Designing a minibinder against a bacterial MazF family protein

The surface covered by this binder combines strands, helices and loops, with hydrophobic side chains lying among charged and polar ones. It belongs to a bacterial MazF family transcriptional regulator.

Target sequence: MRRGEVYRTRERVSERGGKPGFYVVVSRTFVAEHEDVSTVVCAPVYGEVLGLTTEVVLGPEDGLPRTSAIRCDFLTLMFKTKLTHFVSTLSATKLAQLNRALAHALELPLGPGSIAPFR

Starting 94-residue minibinder: GLKRFDFNLADGTPVSIVARVRRERRKDKKTGKDYYVYSAQTERGGPLLISEAVEDDDELEAVRKDARKLAALEPDDVVSIIENLLLLLFLDDS

A model of the two together, with the target as the first chain:
């Protein structure tokens, strides 16, 4: 499990209702890979695109069945064991969009020093 | 409660986040079990909802153990700030 990977859950999350959802790993890779850490921060992927600065638009090129949006204003702490099916890895372009959307959601400045390169 | 989180990015840029932190007990309508939802919301009123249904003491202790391990790490980018915000939610729930 690495940052920028897209997963699908088989089981519905109780707060989301309905069908299995798609999630993007937001946590740093060393956290996501750590054997002694049971949780990871994710951003959910929704089928509706609202046009928010806190969204990242995904589609079939990202392994999704249709046009969808990562919601960085709705970050969720997940148990790693609930992320059961790997789907894809975000391109460098989509990962850069994710970093900007996260900064918007946290109301952070977007200068060169506000987002360090991901390791 | 209203909490302030101050960090420095790896390049020394200071960052401040103010968020309202809450813990809510809820009941699953299908199972009748109680669970907890932890959340933070920014002062602008936009939801920065950081939640997972925490259904028992074992799950809560697992999250707290993760939080303690991660609290020893310095923030170095936007993502590590998000991780630290989650730690403060679970370690400061008195």
């Amino acid at each position: 499990m690495r940052r920028g990977e897209v997963y699908r859950t088989r089981e519905r999350v109780s707060e989301r209702g309905g069908k299995p959802g798609f999630y993007v790993v937001v946590s740093r890779t060393f956290v996501a890979e750590h054997e002694d850490v049971s949780t990871v921060v994710c951003a959910p992927v929704y089928g509706e695109v609202l046009g928010l600065t806190t969204e990242v638009v995904l589609g079939p090129e990202d392994g999704l069945p249709r046009t969808s949006a990562i919601r960085c204003d709705f970050l969720t702490l997940m148990f790693k064991t609930k992320l059961t099916h790997f789907v894809s890895t975000l391109s460098a372009t989509k990962l850069a969009q994710l970093n900007r959307a996260l900064a918007h959601a946290l109301e952070l400045p977007l200068g060169p020093g506000s987002i360090a390169p991901f390791r | 409660g209203l909490k302030r989180f101050d960090f420095n990015l790896a390049d020394g840029t200071p960052v401040s986040i103010v968020a309202r932190v809450r813990r809510e007990r809820r009941k699953d309508k299908k199972t009748g079990k109680d669970y907890y939802v932890y959340s933070a919301q920014t002062e602008r009123g936009g939801p920065l909802l950081i939640s997972e249904a925490v259904e028992d003491d074992d799950e809560l202790e697992a999250v707290r153990k993760d939080a303690r391990k991660l609290a020893a790490l310095e923030p170095d980018d936007v993502v590590s700030i998000i991780e630290n915000l989650l730690l403060l939610l679970f370690l400061d729930d008195s």

All structures here are predicted, and effects on binding are computed from them rather than measured. Each candidate makes its swaps in the current lead, the best binder so far.

1. True or false: Glu52→Ala with Leu86→Ala changes the starting design's binding very little? False; predicted binding improves greatly. Glu52, in the binder's fourth strand, lies against target Phe79, and Leu86, in its second helix, against target Val41. Both alanines instead meet target Leu77, and a backbone hydrogen bond to target Leu75 gives way to one with target Asp73. Smaller side chains may let the binder settle differently, though neither swap can be credited alone. This candidate becomes the current lead.

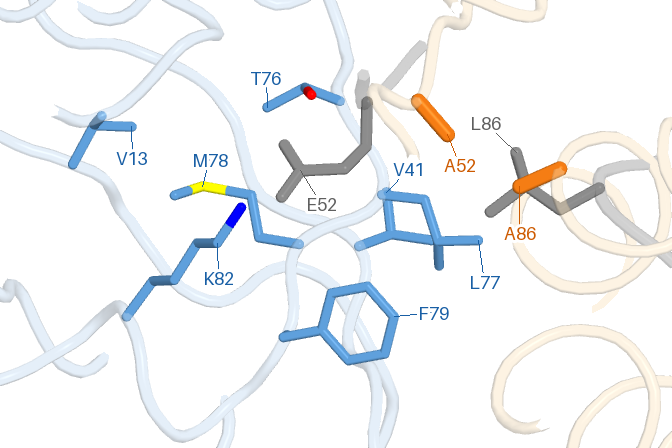
Glu52→Ala and Leu86→Ala near target Val41, Leu77 and Phe79, with old side chains gray, new ones orange and target residues blue. These views use one predicted model apiece and draw its polar contacts as dashes; only those that persist from model to model count as bonds in the text.

2. Is Ser51→Asp with Ala53→Ser an upgrade? No, more of a sidegrade in the prediction. Binder Asp51 keeps the strand's backbone bonds, adding a salt bridge to target Arg16 and a hydrogen bond to target Thr76. Binder position 53 leaves target Glu15 and only grazes target Phe79. The new polar bonds may merely repay the cost of shedding water. The current lead stays.

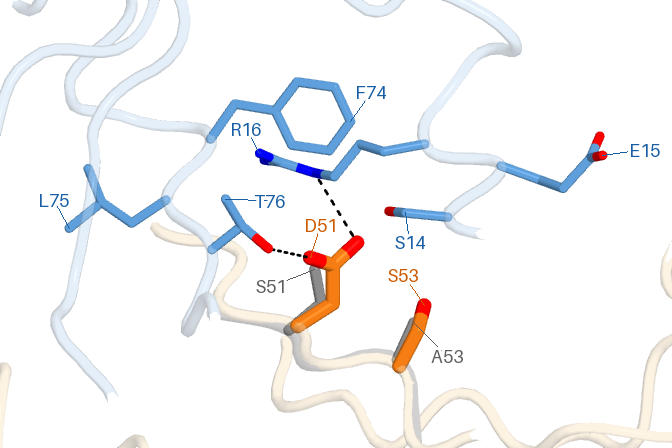
Ser51→Asp and Ala53→Ser beside target Glu15, Arg16 and Thr76.

3. With Ala53→Asn, Glu59→Leu and Val63→Met, is binding tightened or loosened? Loosened, by the look of the model. On the binder's first helix, positions 59 and 63 still touch target Phe79, and the methionine also reaches target Thr39. However, binder Asn53 only brushes target Glu15, and binder Asp77 loses target Ile115 and Ala116. Extra hydrophobic bulk apparently fails to offset these losses, and the swaps are dropped.

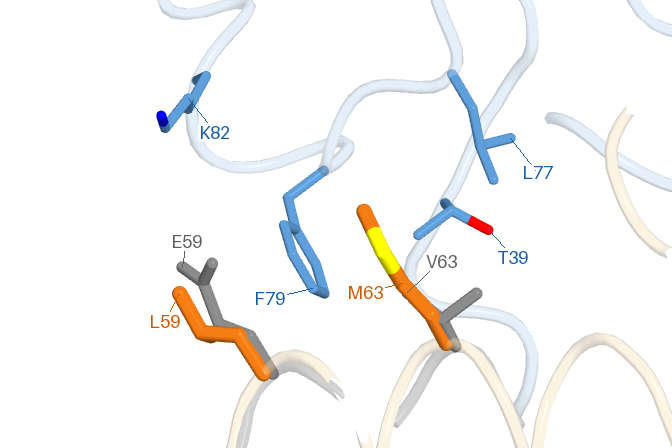
Val63→Met and Glu59→Leu near target Thr39 and Phe79.

4. True or false: Pro47→Ser, Ile50→Ala and Glu55→Arg together make little difference? False; computed binding improves. In a binder loop, position 55 trades a salt bridge with target Lys82 for one with target Glu15. On the binder's fourth strand, position 47 moves from target Ala105 to Asp73, while position 50 remains marginal. Binder Leu48 gains a backbone bond to target Asp73, perhaps because removing proline frees the strand to pair. All three swaps enter the current lead.

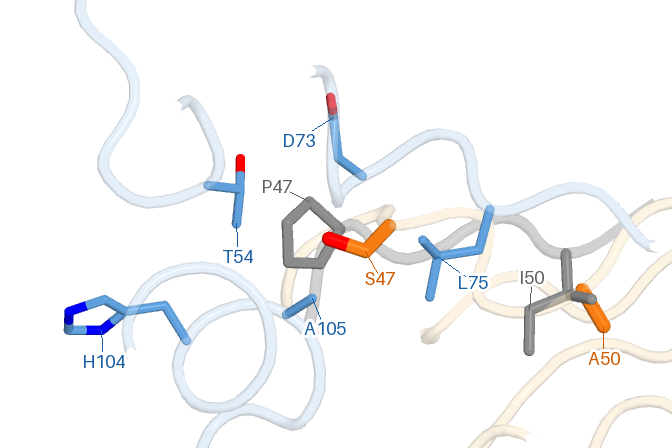
Pro47→Ser and Ile50→Ala with target Asp73, Leu75 and Ala105.

5. Is Leu49→Val with Val78→Pro an upgrade? No, a large predicted downgrade. Shortening binder Leu49 loses target Ala105. Val78, at the start of the binder's second helix, nestles against target Leu102, Ala103 and Leu106 and bonds to the backbone of target Pro117. Proline loses those helix contacts and has no amide hydrogen for the bond. Either swap could be responsible, and neither is kept.

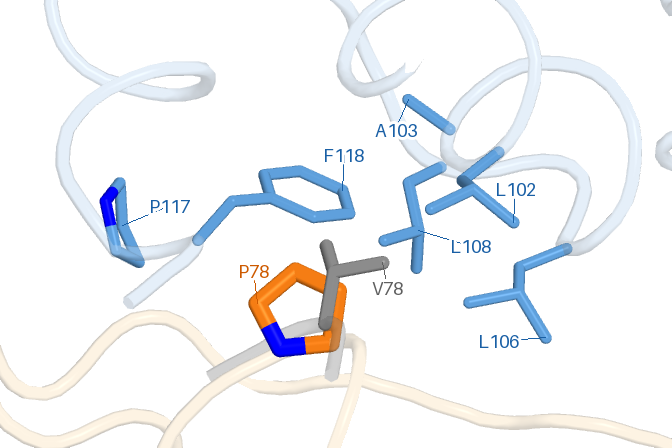
Val78→Pro among target Leu102, Leu106, Leu108 and Pro117.

6. Do Ala50→Ser and Asp77→Phe tighten or loosen binding? They loosen it sharply, the model suggests. Binder position 50 goes from grazing target Leu75 to backbone pairing with target Leu75 and Leu77, but the pose shifts and backbone bonds to target Asp73 and Glu107 disappear. Binder Asp77 lightly touches target Pro117 and Arg119, whereas phenylalanine finds no lasting partner. The altered strand pairing may be a poorer fit, and the current lead stands.

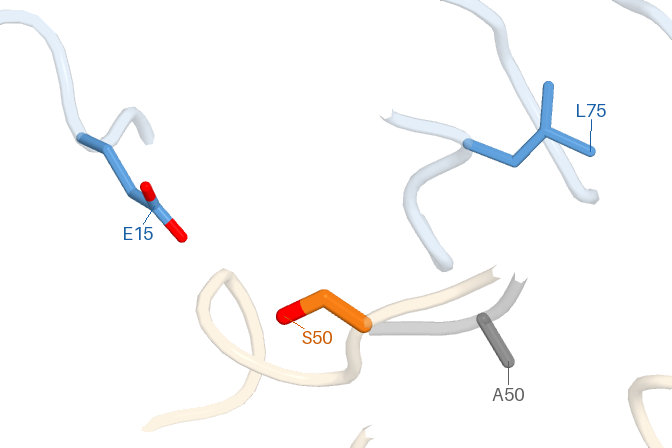
Ala50→Ser with target Glu15 and Leu75.

7. True or false: Arg55→Pro with Ser80→Glu leaves binding much as it is? False; predicted binding deteriorates badly. The salt bridge to target Glu15 goes, as does the serine's faint contact with target Arg28, and neither replacement engages the target steadily. Binder Leu48 also loses its backbone bonds to target Asp73 and Leu75, suggesting a disturbance along the strand. The candidate is set aside.

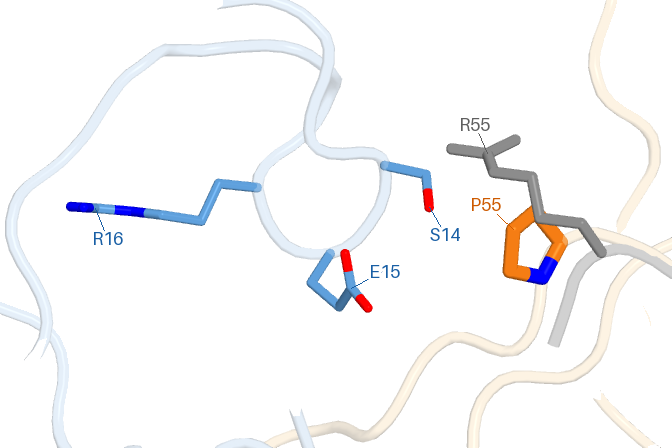
Arg55→Pro beside target Ser14, Glu15 and Arg16.

8. Is Leu9→Met with Ile81→Met an upgrade? No, a steep downgrade as computed. Binder position 9, in the first strand, moves from target Pro117 to Ile115, and binder position 81, in the second helix, from target Leu106 to Leu108. Flexible methionines may fit less snugly than branched side chains, though these modest shifts hardly explain so large a loss. Both swaps are discarded.

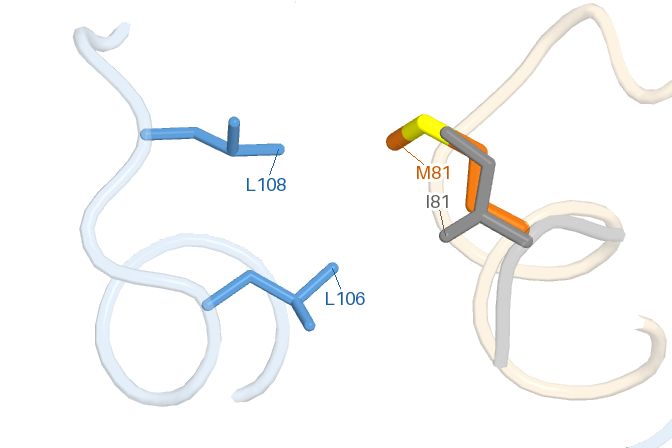
Ile81→Met near target Leu106 and Leu108.

9. With Ala53→Glu, Lys69→Trp and Asp76→Ala, is binding tightened or loosened? Loosened, according to the prediction. On the first helix, tryptophan exchanges the lysine's contact with target Asp36 for target Phe30, Val31, His34 and Val37. Meanwhile binder position 76 loses its salt bridge to target Arg119, and binder position 53 leaves target Arg16. The broad aromatic contact seems insufficient compensation, so the current lead remains.

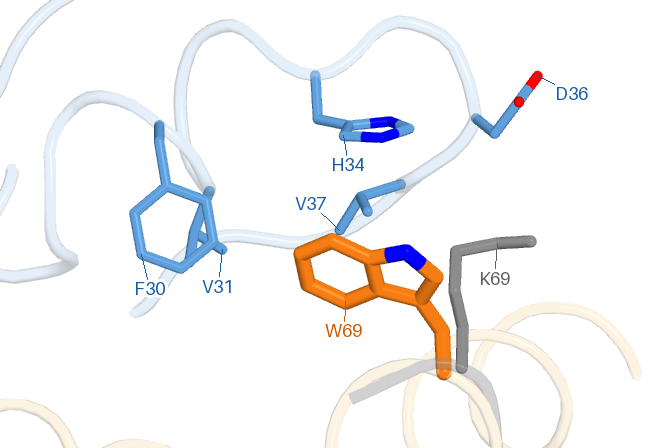
Lys69→Trp with target Phe30, Val31, His34, Asp36 and Val37.

10. True or false: Ser51→Phe with Leu87→Tyr hardly alters binding? False; modelled binding improves. Binder Phe51 retains backbone pairing with target Leu75 and Leu77 and lays its ring against target Phe74. On the second helix, binder Leu87 only skims target Thr39 and Leu77, whereas tyrosine hydrogen-bonds to the former and rests on the latter. Both rings plausibly help by extending the binder's reach, and this candidate becomes the current lead.

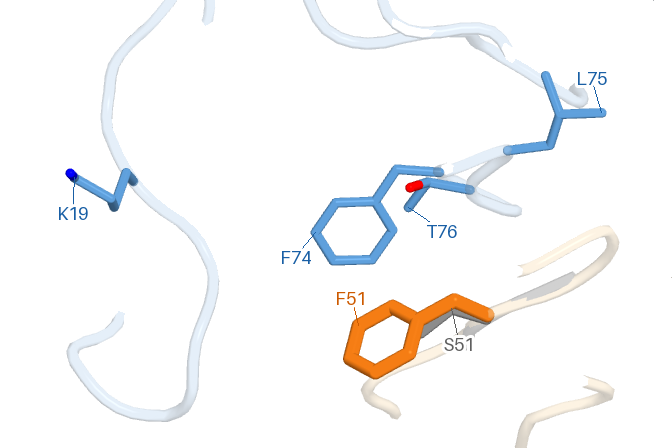
Ser51→Phe beside target Phe74, Leu75 and Thr76.

11. Is Phe51→Met with Asp66→Ile an upgrade? No, a severe predicted downgrade. The binder can no longer be placed reliably, so its new contacts are unknown. In the current lead, binder Phe51 meets target Phe74, and Asp66 on the first helix hydrogen-bonds to target Ser38 and Thr39. An isoleucine side chain cannot make such bonds, a likely cost, although losing the ring may matter too. Neither swap is kept.

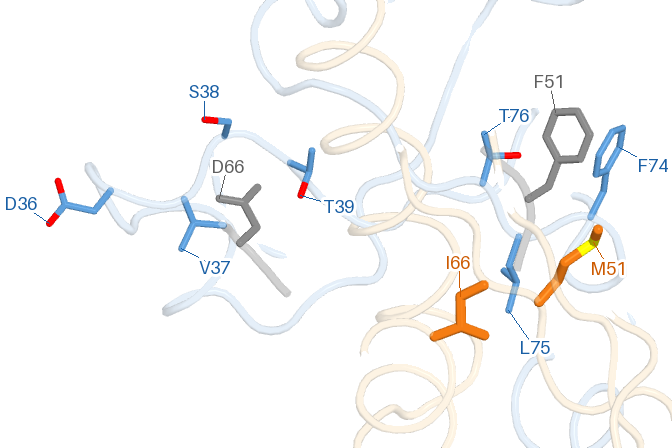
Phe51→Met and Asp66→Ile, laid onto the earlier design's pose, near target Ser38, Thr39 and Phe74.

12. Do Leu49→Glu, Phe51→Ser and Val78→Pro tighten or loosen binding? They loosen it greatly, by the look of the model. Binder Glu49 and Ser51 both pair with the target backbone, but give up packing against target Ala105, Leu106 and Phe74. Binder Pro78 again leaves target Leu102, Ala103 and Leu106. Backbone pairing seems a poor substitute for hydrophobic contact, and the current lead holds.

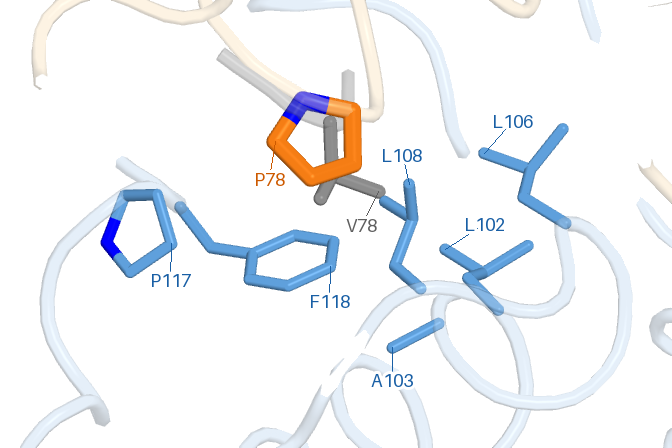
Val78→Pro with target Leu102, Ala103, Leu106 and Phe118.

13. True or false: Arg44→Gly with Leu73→Gln changes binding very little? True, as predicted here. Binder position 44 gives up most of its contact with target Glu107, while binder position 73 exchanges packing against target Phe30 for a hydrogen bond to target Arg28. These loop positions may be tolerant, or their effects may cancel. The swaps are not carried forward.

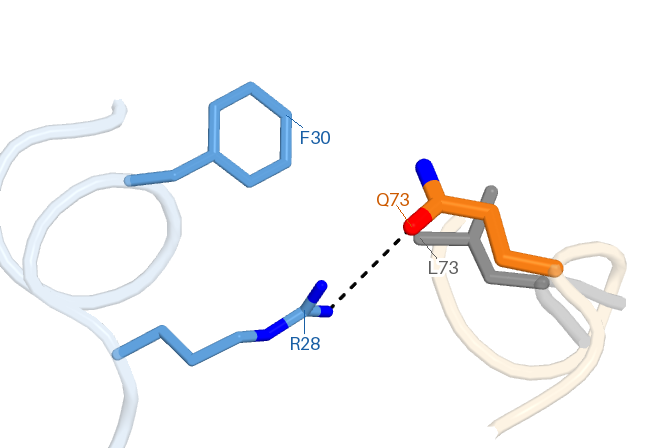
Leu73→Gln near target Arg28 and Phe30.

14. Is Leu48→Phe with Leu73→Tyr an upgrade? No, a computed sidegrade. Like the leucine, binder Phe48 pairs with the backbone of target Asp73 and Leu75 and touches target Phe74, so either side chain appears to serve. Binder Tyr73 loses target Phe30, again suggesting that this contact is dispensable. The current lead is unchanged.

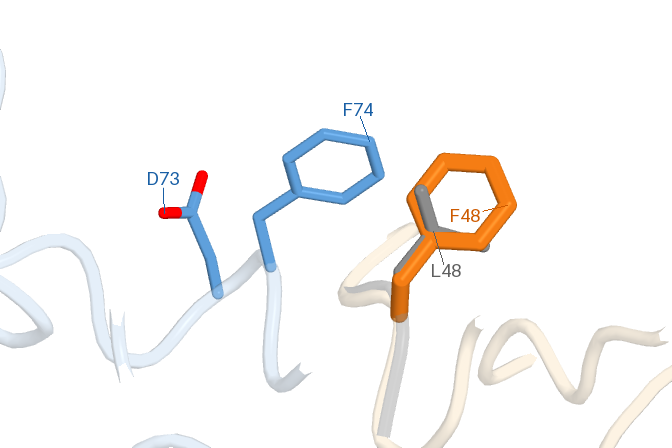
Leu48→Phe beside target Asp73 and Phe74.

15. With Leu49→Val, Val78→Ala and Ile82→Val, is binding tightened or loosened? Much loosened, the prediction says. Binder Val49 leaves target Ala105 and Leu106 for the segment around target Phe74, binder Ala78 only grazes target Leu106 and Leu108, and binder Val82 no longer reaches target Leu102. Trimming all three probably leaves the target's hydrophobic helix poorly covered. The candidate is dropped.

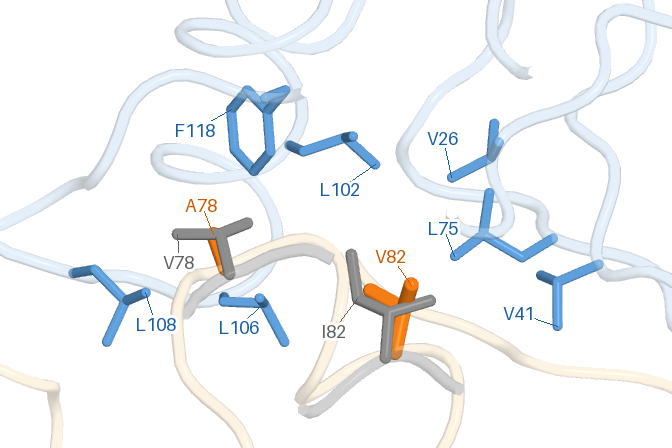
Val78→Ala and Ile82→Val among target Leu75, Leu102 and Leu106.

16. True or false: Gly45→Lys with Val54→Glu has little effect? False; expected binding deteriorates sharply. Binder position 45 loses its backbone hydrogen bond to target Glu107, while position 54 scarcely meets target Arg16 before or after. Binder Leu48 also lets go of target Asp73 and Phe74. Glycine may permit a loop shape that aligns the following strand, though its role is not isolated. The current lead stays.

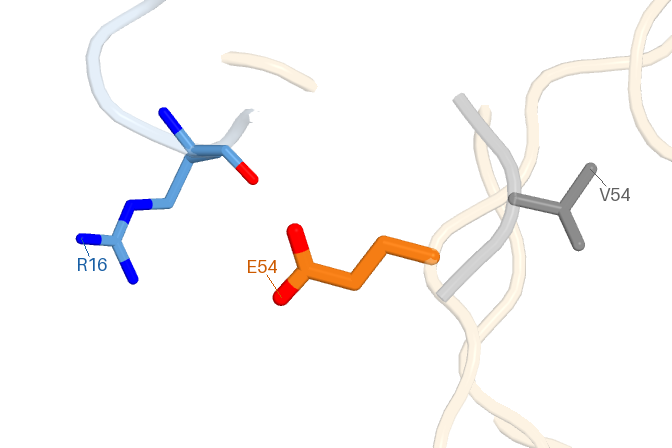
Val54→Glu near target Arg16.

17. Is Tyr35→Gln with Arg55→Trp an upgrade? No, a large downgrade in the model. In the current lead, binder Tyr35, on the third strand, and binder Arg55 both lean on target Arg16. Glutamine makes no lasting contact, and tryptophan turns to target Leu77. Backbone pairing with target Asp73 also slips from binder Leu48 to Ala50, so the strand may be pulled out of its favored alignment. Neither swap is adopted.

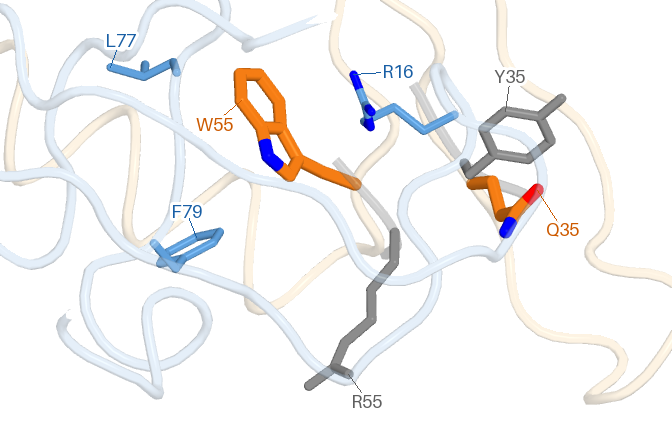
Arg55→Trp and Tyr35→Gln with target Arg16, Leu77 and Phe79.

The best design overall is candidate 10, carrying Pro47→Ser, Ile50→Ala, Ser51→Phe, Glu52→Ala, Glu55→Arg, Leu86→Ala and Leu87→Tyr. Its interface is modelled with confidence, and it is predicted to bind far better than the start.

Final sequence: GLKRFDFNLADGTPVSIVARVRRERRKDKKTGKDYYVYSAQTERGGSLLAFAAVRDDDELEAVRKDARKLAALEPDDVVSIIENLAYLLFLDDS

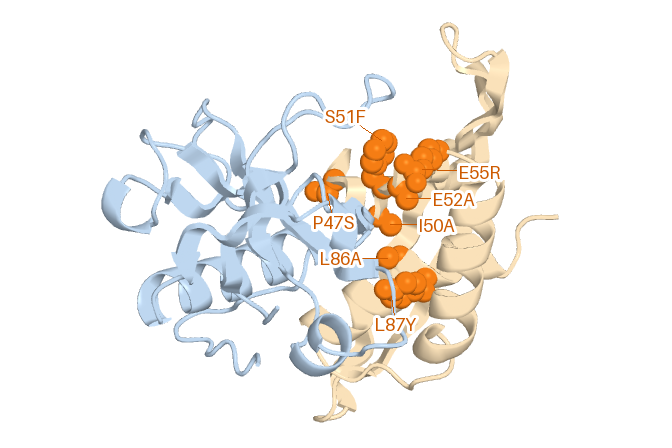
The whole final complex, with the target pale blue, the binder pale orange and side chains that differ from the start as orange spheres.

What, then, does this target want? The predictions favor a binder strand whose positions 48 and 51 pair with the backbone of target Asp73, Leu75 and Leu77. Leucine or phenylalanine suits 48, and phenylalanine suits 51, both covering target Phe74. They also favor branched hydrophobic side chains at binder positions 49, 78, 81 and 82, against the target helix bearing Leu102 and Leu106, and small ones at binder positions 52 and 86.

Among polar contacts, the favored design has binder Asp66 and Tyr87 bonding to target Thr39, and binder Gly45 to target Glu107. Binder Glu83, never varied, forms a salt bridge with target Arg28, while binder Tyr35 and Arg55 rest against target Arg16.

Because the swaps come in groups, single positions are judged by inference. With that caution, the predictions argue against shrinking the hydrophobic cluster, placing proline at binder position 55 or 78, removing the hydrogen bonds of binder Asp66, or gaining a contact at the price of the strand's pairing through position 48.